The target was a single-stranded DNA-binding protein from Bacteroidota.

Target sequence: MINKVILLGRLGKDPQVKQLDNGRVVCNVTLATNDYYTDKDGNRKESTEWHNLEIWDNQARTAERFLKKGSIIYVEGKIRTDKYVDPEGQERQIKKIRVLNMQMMGAMARPEGENQRSYSPTSNQPVFENRSENADDNQNDDNVDDDLPF

Starting minibinder: SRPLTEEEIEEKIDYIKILTALIPNNARAIALLLRRLRRAIRRGESRERVRYIIESIMVYAGNIENNIRKIRETLEELAQ

Modelled complex:
């Protein structure tokens, strides 16, 4: 039997870890994946799926340290259904992706939080940037690093 | 172990293609962070800042190592 999922998407919030009583660390975060298709009328459409990620231990620490809302990550995992009892005593279920492997997508990620120079030029592909024409290693590293999530 | 079906073979090939496609992004991130590291050292930035950059590079390097290992494992399955 196989239960495997592969996702590439953007985080919906800044990762935050919780330390549990058993000494383990967990991070629950959402991931958005987009699918683009053309409908029968020729109109371009976008469909977004939201996934609940459950990230444990060292990977949770890595996510909290290096990722932000909007960061792009690659995920391999398995689908789990968790059961819990809400404050009113009702049993509820939530589907999660138990993350087995994750990879940060680096230069593609632009967190909007603590990076003051973070820009989010969504679908407008900024084809022109006049400062990058004659790149001095020193100048480019400063400007680019300030905008990167790391 | 039984012979792989055509579908199983195609799935393994597709998986290898996915893993292979991730490597250039990780390599680009390392290259950018190495430039940032050189600048941090020349500017005398704090040891904490320099370590943060190095640890970030190590994450991307680890991704590449993991991708290559999985590619090799999957190829070995195809070769059987």
């Amino acid at each position: 039997m196989i239960n495997k999922v592969i996702l590439l998407g953007r985080l919906g919030k800044d990762p935050q870890v919780k330390q549990l009583d058993n000494g383990r660390v967990v991070c629950n975060v959402t991931l958005a994946t987009n699918d683009y298709y053309t409908d029968k009328d020729g109109n371009r459409k976008e469909s977004t799926e939201w996934h609940n990620l459950e990230i444990w231990d060292n990977q949770a620490r890595t996510a909290e340290r290096f990722l932000k809302k909007g960061s792009i990550i690659y995920v391999e995992g398995k689908i789990r259904t968790d059961k819990y009892v809400d404050p009113e005593g009702q049993e509820r279920q939530i589907k999660k992706i138990r993350v087995l492997n994750m990879q940060m997508m680096g230069a593609m990620a632009r967190p909007e939080g603590e990076n003051q120079r973070s820009y989010s030029p969504t679908s407008n592909q900024p084809v022109f940037e006049n400062r990058s024409e004659n790149a001095d290693d020193n100048q480019n590293d400063d400007n680019v690093d300030d905008d990167l999530p790391f | 172990s039984r012979p792989l079906t055509e579908e199983e073979i195609e799935e393994k090939i597709d998986y290898i293609k996915i893993l292979t496609a991730l490597i250039p992004n990780n390599a680009r991130a390392i290259a950018l962070l190495l430039r940032r590291l050189r600048r941090a050292i020349r500017r005398g930035e704090s040891r904490e800042r320099v370590r943060y950059i190095i640890e970030s590079i190590m994450v991307y390097a680890g991704n590449i190592e993991n991708n290559i290992r999985k590619i090799r494992e999957t190829l070995e399955e195809l070769a059987q």

Nothing was measured in the laboratory, and every structure and effect below is a computational prediction.

## Trial 1

Y15F/L22W/N25S/R36E, all in binder helix 1, scored far below the starting design, which remained the baseline. Originally, Y15 hydrogen-bonded to target E76, L22 lay against target Y74 and M105, and N25 also met M105. The variant could not be placed reliably. Losing the hydroxyl or crowding position 22 may have contributed, but neither was tested alone.

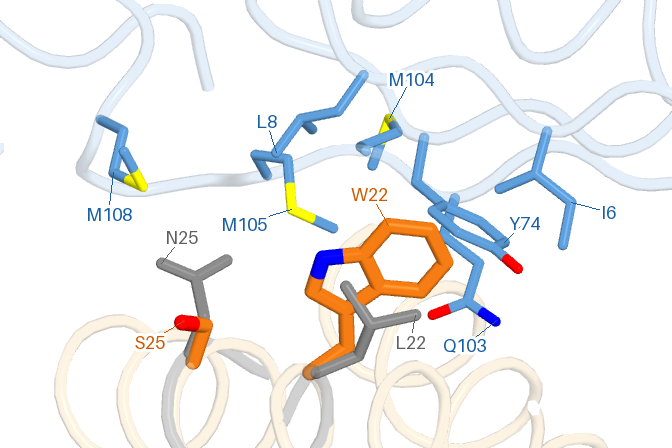
L22W and N25S overlaid on the earlier pose near target Y74 and M105, with old side chains gray, new ones orange and target residues blue. Dashes in these pictures mark polar contacts in a single prediction; the description keeps to bonds found in a majority of the models.

## Trial 2

Y52H, in helix 2, was predicted to weaken binding and was dropped. The tyrosine had rested against target R65, F66 and F150 and hydrogen-bonded to the R65 backbone. With histidine the pose became uncertain, suggesting that the shorter, more polar ring could not serve both roles.

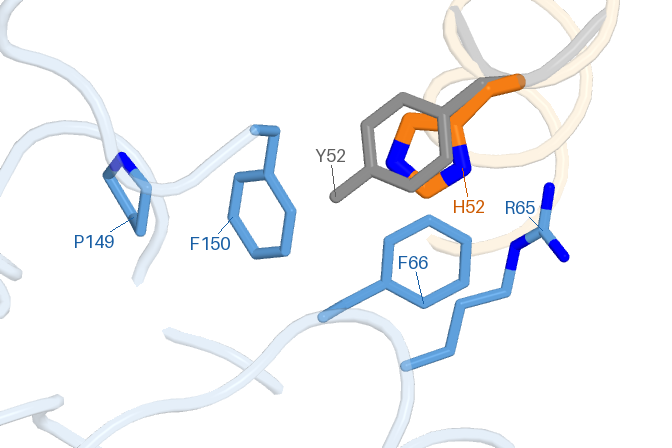
Y52H overlaid on the earlier pose beside target R65, F66 and F150.

## Trial 3

K17L/L32E/Y60H scored level with the baseline and was not kept. In helix 2, H60 preserved the tyrosine's contact with target M104 and its hydrogen bond to the G106 backbone, which may explain the tolerance. L17 stayed off the interface, E32 met target A107, and in the shifted pose binder K70 lost its salt bridge to target E76.

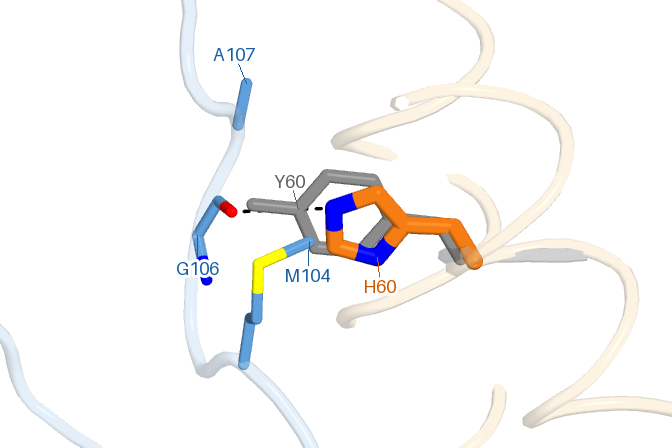
Y60H near target M104, G106 and A107, with the old binder overlaid on the new pose.

## Trial 4

S56A, in helix 2, scored far above the baseline and replaced it. Serine had contacted target F66, whereas alanine reached both F66 and F150. The pose also shifted, bringing binder A29 and L33 against target P149. A methyl group probably suited these aromatic neighbors better than a hydroxyl, which is costly to bury without a partner.

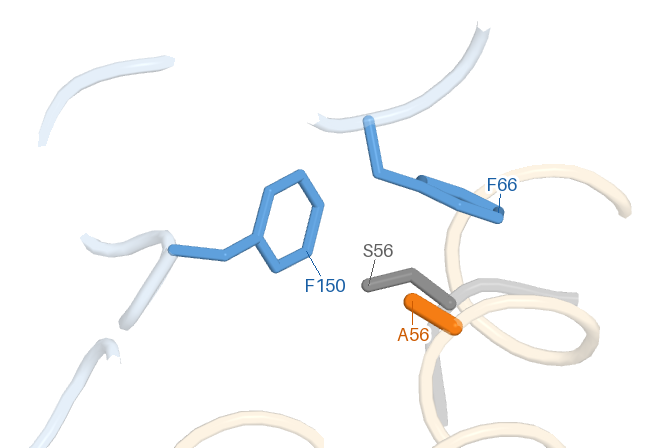
S56A beside target F66 and F150.

## Trial 5

Y60D was predicted to weaken binding greatly and was discarded. In the baseline, Y60 lay against target M104 and F150, but aspartate only grazed F150. The binder moved, losing its contacts with target P149 and the hydrogen bond from N26 to target Q103. A short, charged side chain appeared poorly matched to this nonpolar patch.

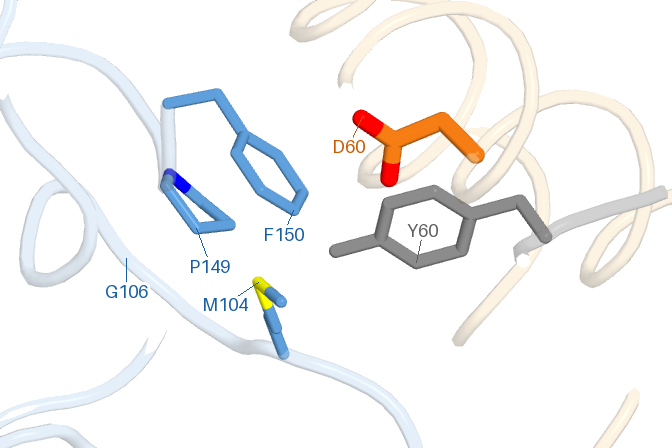
Y60D with target M104, G106, P149 and F150.

## Trial 6

N25F/Y60F/N63A scored above the baseline and was carried forward. Where N25 had met only target M105, F25 spread across M104, M105 and M108, whose flexible methionine side chains can suit an aromatic ring. F60 kept its contacts with target M104 and F150, and A63 stayed against target Q103. Binder L32 gained target P149, while N26 lost its hydrogen bond. Broader nonpolar contact may have helped, although no substitution was isolated.

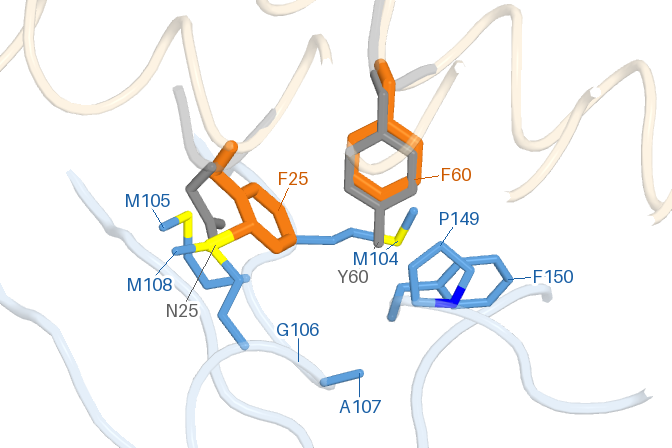
N25F and Y60F among target M104, M105, M108 and F150.

## Trial 7

With A29L/F60H/K70M, the design scored below the baseline and was set aside. In a shifted pose, L29 in helix 1 lacked alanine's contact with target P149, and H60 held target M104 but not F150. M70 gave up a marginal approach to target E76 and N101. Reduced contact with the target's C-terminal end possibly outweighed new hydrogen bonds from binder Y15 and N26.

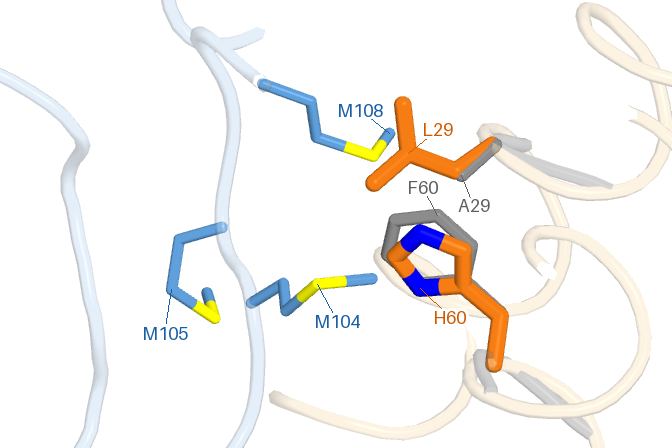
F60H and A29L near target M104, M105 and M108, with the old binder overlaid on the new pose.

## Trial 8

Weaker binding was predicted for F25L/L32E/R51M, so the baseline stood. L25 retained target M105 and M108 but lost M104, E32 put a charge against target P149, and M51 lost a faint contact with target R65. Binder Y52 also parted from target F150. Thinner nonpolar packing was a plausible cause, not traceable to one substitution.

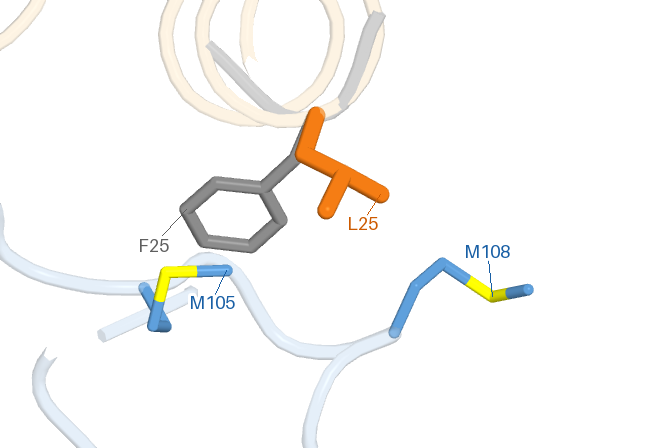
F25L near target M105 and M108, with the old binder overlaid on the new pose.

## Trial 9

Y15H/L32M/R35L, in helix 1, left predicted binding about unchanged and was not adopted. H15 lost the tyrosine's contact with target I6 but hydrogen-bonded to both K4 and E76, and binder E11 gained a salt bridge to target K4. M32 left target P149, while position 35 remained off the interface. The polar gains may have balanced the lost packing.

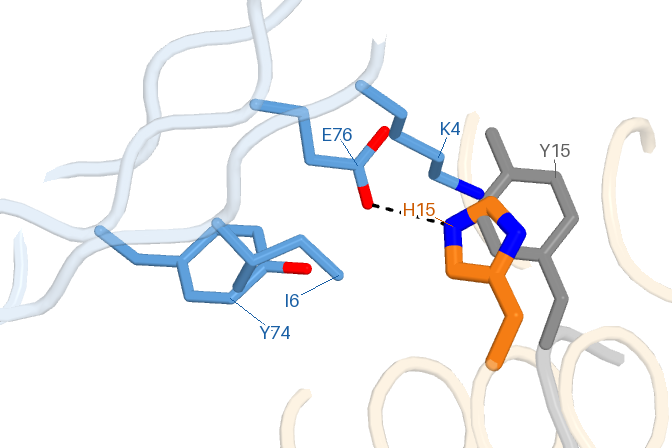
Y15H with target K4, I6, Y74 and E76.

## Trial 10

Y15R/L33I/R39L/A56E scored far below the baseline and was rejected. No dependable pose emerged, leaving only the earlier contacts to interpret. E56 would have placed a charge against target F66 and F150, and R15 would have replaced the ring lying on target I6 and E76. L39 could not have made arginine's side-chain hydrogen bond to the target D145 backbone. Any of these could have contributed.

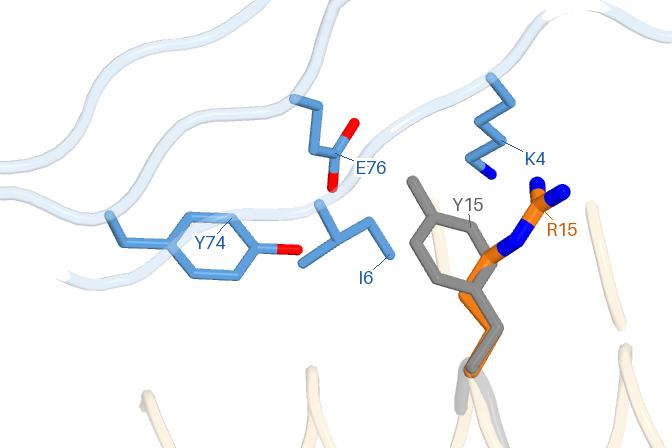
Y15R overlaid on the earlier pose near target K4, I6, Y74 and E76.

## Trial 11

F25Y/Y52E/K70R was predicted to weaken binding sharply and was not retained. E52 kept target F150 but lost R65 and F66, including the backbone hydrogen bond, and Y25 lost target M104. Helix 1 slid off target P149 and made new contacts with A107, L148 and F150. R70 formed a salt bridge to target E76, apparently too little to compensate.

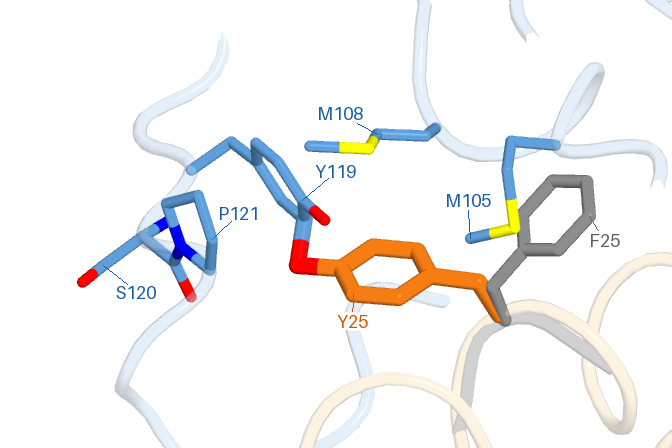
F25Y near target M105, M108 and Y119, with the old binder overlaid on the new pose.

## Trial 12

F25N/A56M/F60Y scored about the same as the baseline, which was kept. In a shifted pose, N25 lost target M104, and M56 held target F66 but not F150. Y60 also lost F150 but hydrogen-bonded to the target G106 backbone. Position 56 thus seemed able to accept a larger nonpolar side chain, at least in this combination.

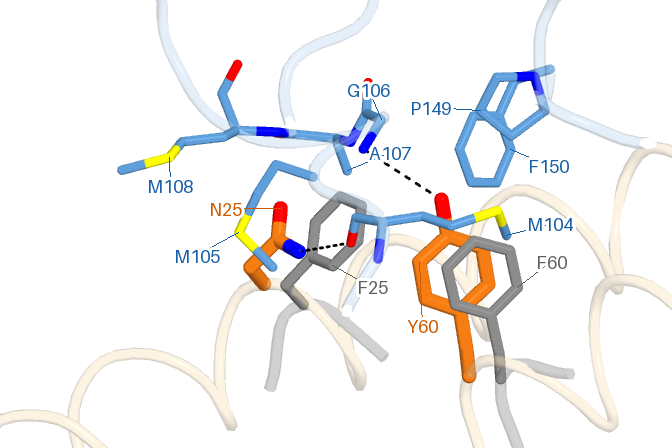
F25N and F60Y among target M104, M105, G106 and F150.

## Trial 13

N26Q/Y52F/A63P/K70S scored far below the baseline and went no further. Its placement on the target was unresolved. F52 lacked the hydroxyl for bonding to the target R65 backbone, and proline at 63, facing target Q103, could have distorted helix 2. N26 and K70 had made only glancing contacts, though their contributions could not be separated.

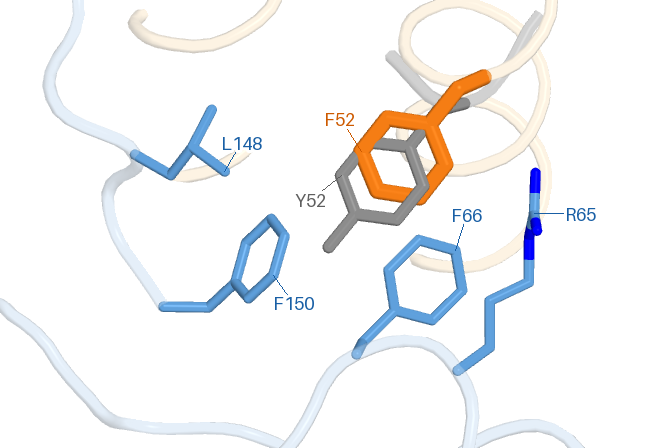
Y52F overlaid on the earlier pose beside target R65, F66 and F150.

## Trial 14

For L22V/R36S/R51E/Y52L, much weaker binding was predicted, and the baseline was unchanged. The variant had no trustworthy pose. L52 removed the ring and hydroxyl that had engaged target R65, F66 and F150, while V22 shortened the side chain facing target Y74 and M105. S36 probably could not reach the target D145 backbone as arginine had. These losses may have compounded.

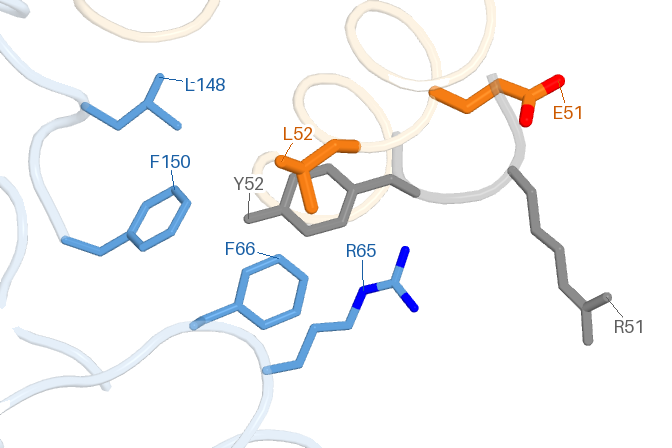
Y52L and R51E with target R65, F66, L148 and F150.

## Trial 15

P24E/L33A/A63N/N67D was predicted to strengthen binding and became the baseline. In helix 1, E24 lay off the interface and A33 gave up leucine's contact with target P149, which binder F60 now reached. In helix 2, N63 still met target Q103 and D67 kept the hydrogen bond to it. Binder N26 regained its own bond to Q103, while V59 lost target F66. These small exchanges did not clearly explain the gain.

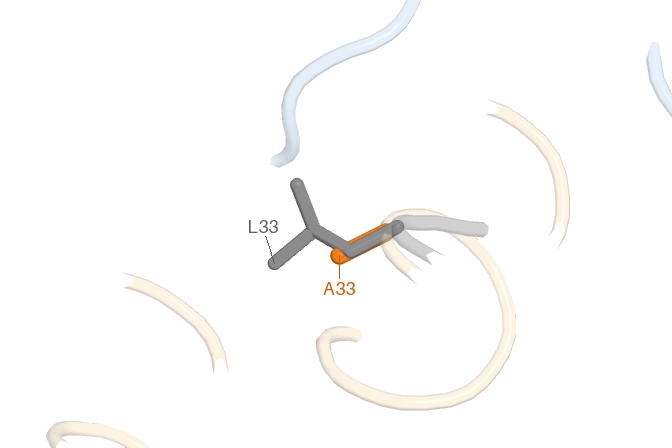
L33A, with the old binder overlaid on the new pose and no target residue near enough to draw.

## Trial 16

R28I/R35K/R42M/V59A scored far below the baseline and was dropped. The helix 1 positions had no stable target contact before or after. In helix 2, V59 had sat against target T62 and M104, whereas alanine merely brushed M104, and binder Y15 also lost target K4. Truncating the valine was the likeliest cause, although reduced positive charge could also have mattered given the target's acidic tail.

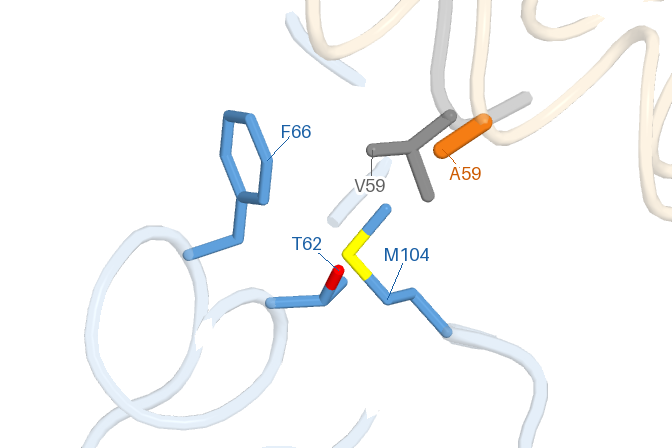
V59A with target T62, F66 and M104.

## Trial 17

L22R/F25L/R36K/R38K, in helix 1, was predicted to weaken binding greatly and was discarded. The complex could not be modelled with confidence. Previously, L22 had contacted target Y74 and M105, F25 had shared M105, and R36 had lain along target L148, with R38 making no lasting contact. A charge at the nonpolar site of position 22 was a plausible but unisolated cause.

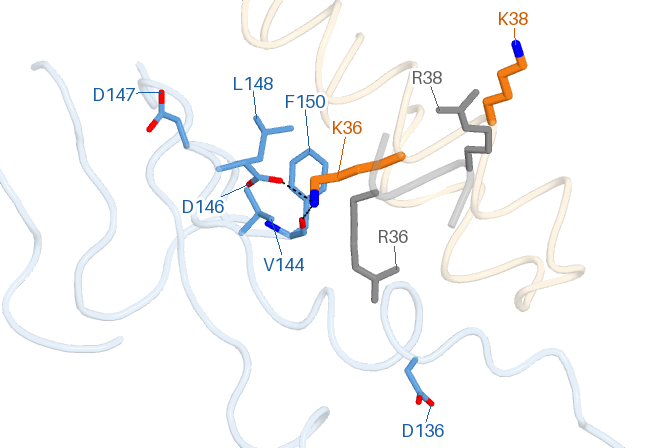
R36K and R38K near target D146, D147, L148 and F150.

## Final design

The best design came from trial 15 and carried P24E/N25F/L33A/S56A/Y60F/N67D. It scored far above the start, with a confidently predicted interface.

Final sequence: SRPLTEEEIEEKIDYIKILTALIEFNARAIALALRRLRRAIRRGESRERVRYIIEAIMVFAGNIENDIRKIRETLEELAQ

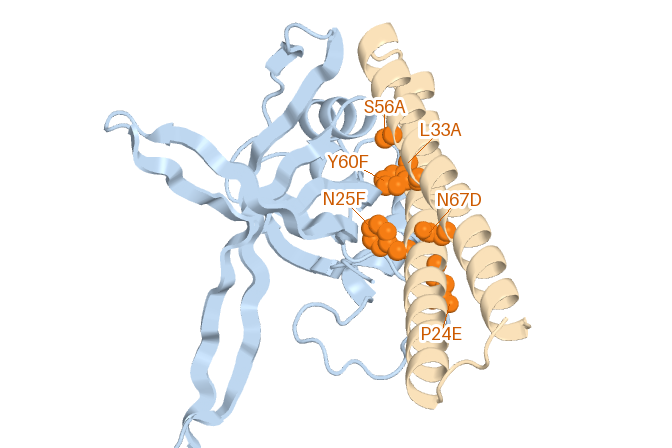
The final complex, with the target pale blue, the binder pale orange and side chains differing from the start as orange spheres.

The predictions favored a largely nonpolar face on helix 2 against target T62, F66, M104 and F150. Alanine at binder position 56 was the clearest gain, and methionine was tolerated in combination. Position 52 favored tyrosine, since every variant replacing it scored lower. Position 60 favored an aromatic ring, and valine appeared worth keeping at 59.

On helix 1, the favored design set I18 and L22 against target Y74, L22 and F25 against target M105, and A29 and L32 against target P149. A hydrogen-bonding ring at 15, tyrosine or histidine, suited target E76. Other polar contacts joined binder N26 and D67 to target Q103, E55 to target R65, and K70 to target E76.

The predictions argued most directly against aspartate at binder position 60 and histidine at 52. Less certainly, because these came with other substitutions, they also disfavored charge at 22 or 56, resizing L22, shortening V59 and placing proline within helix 2.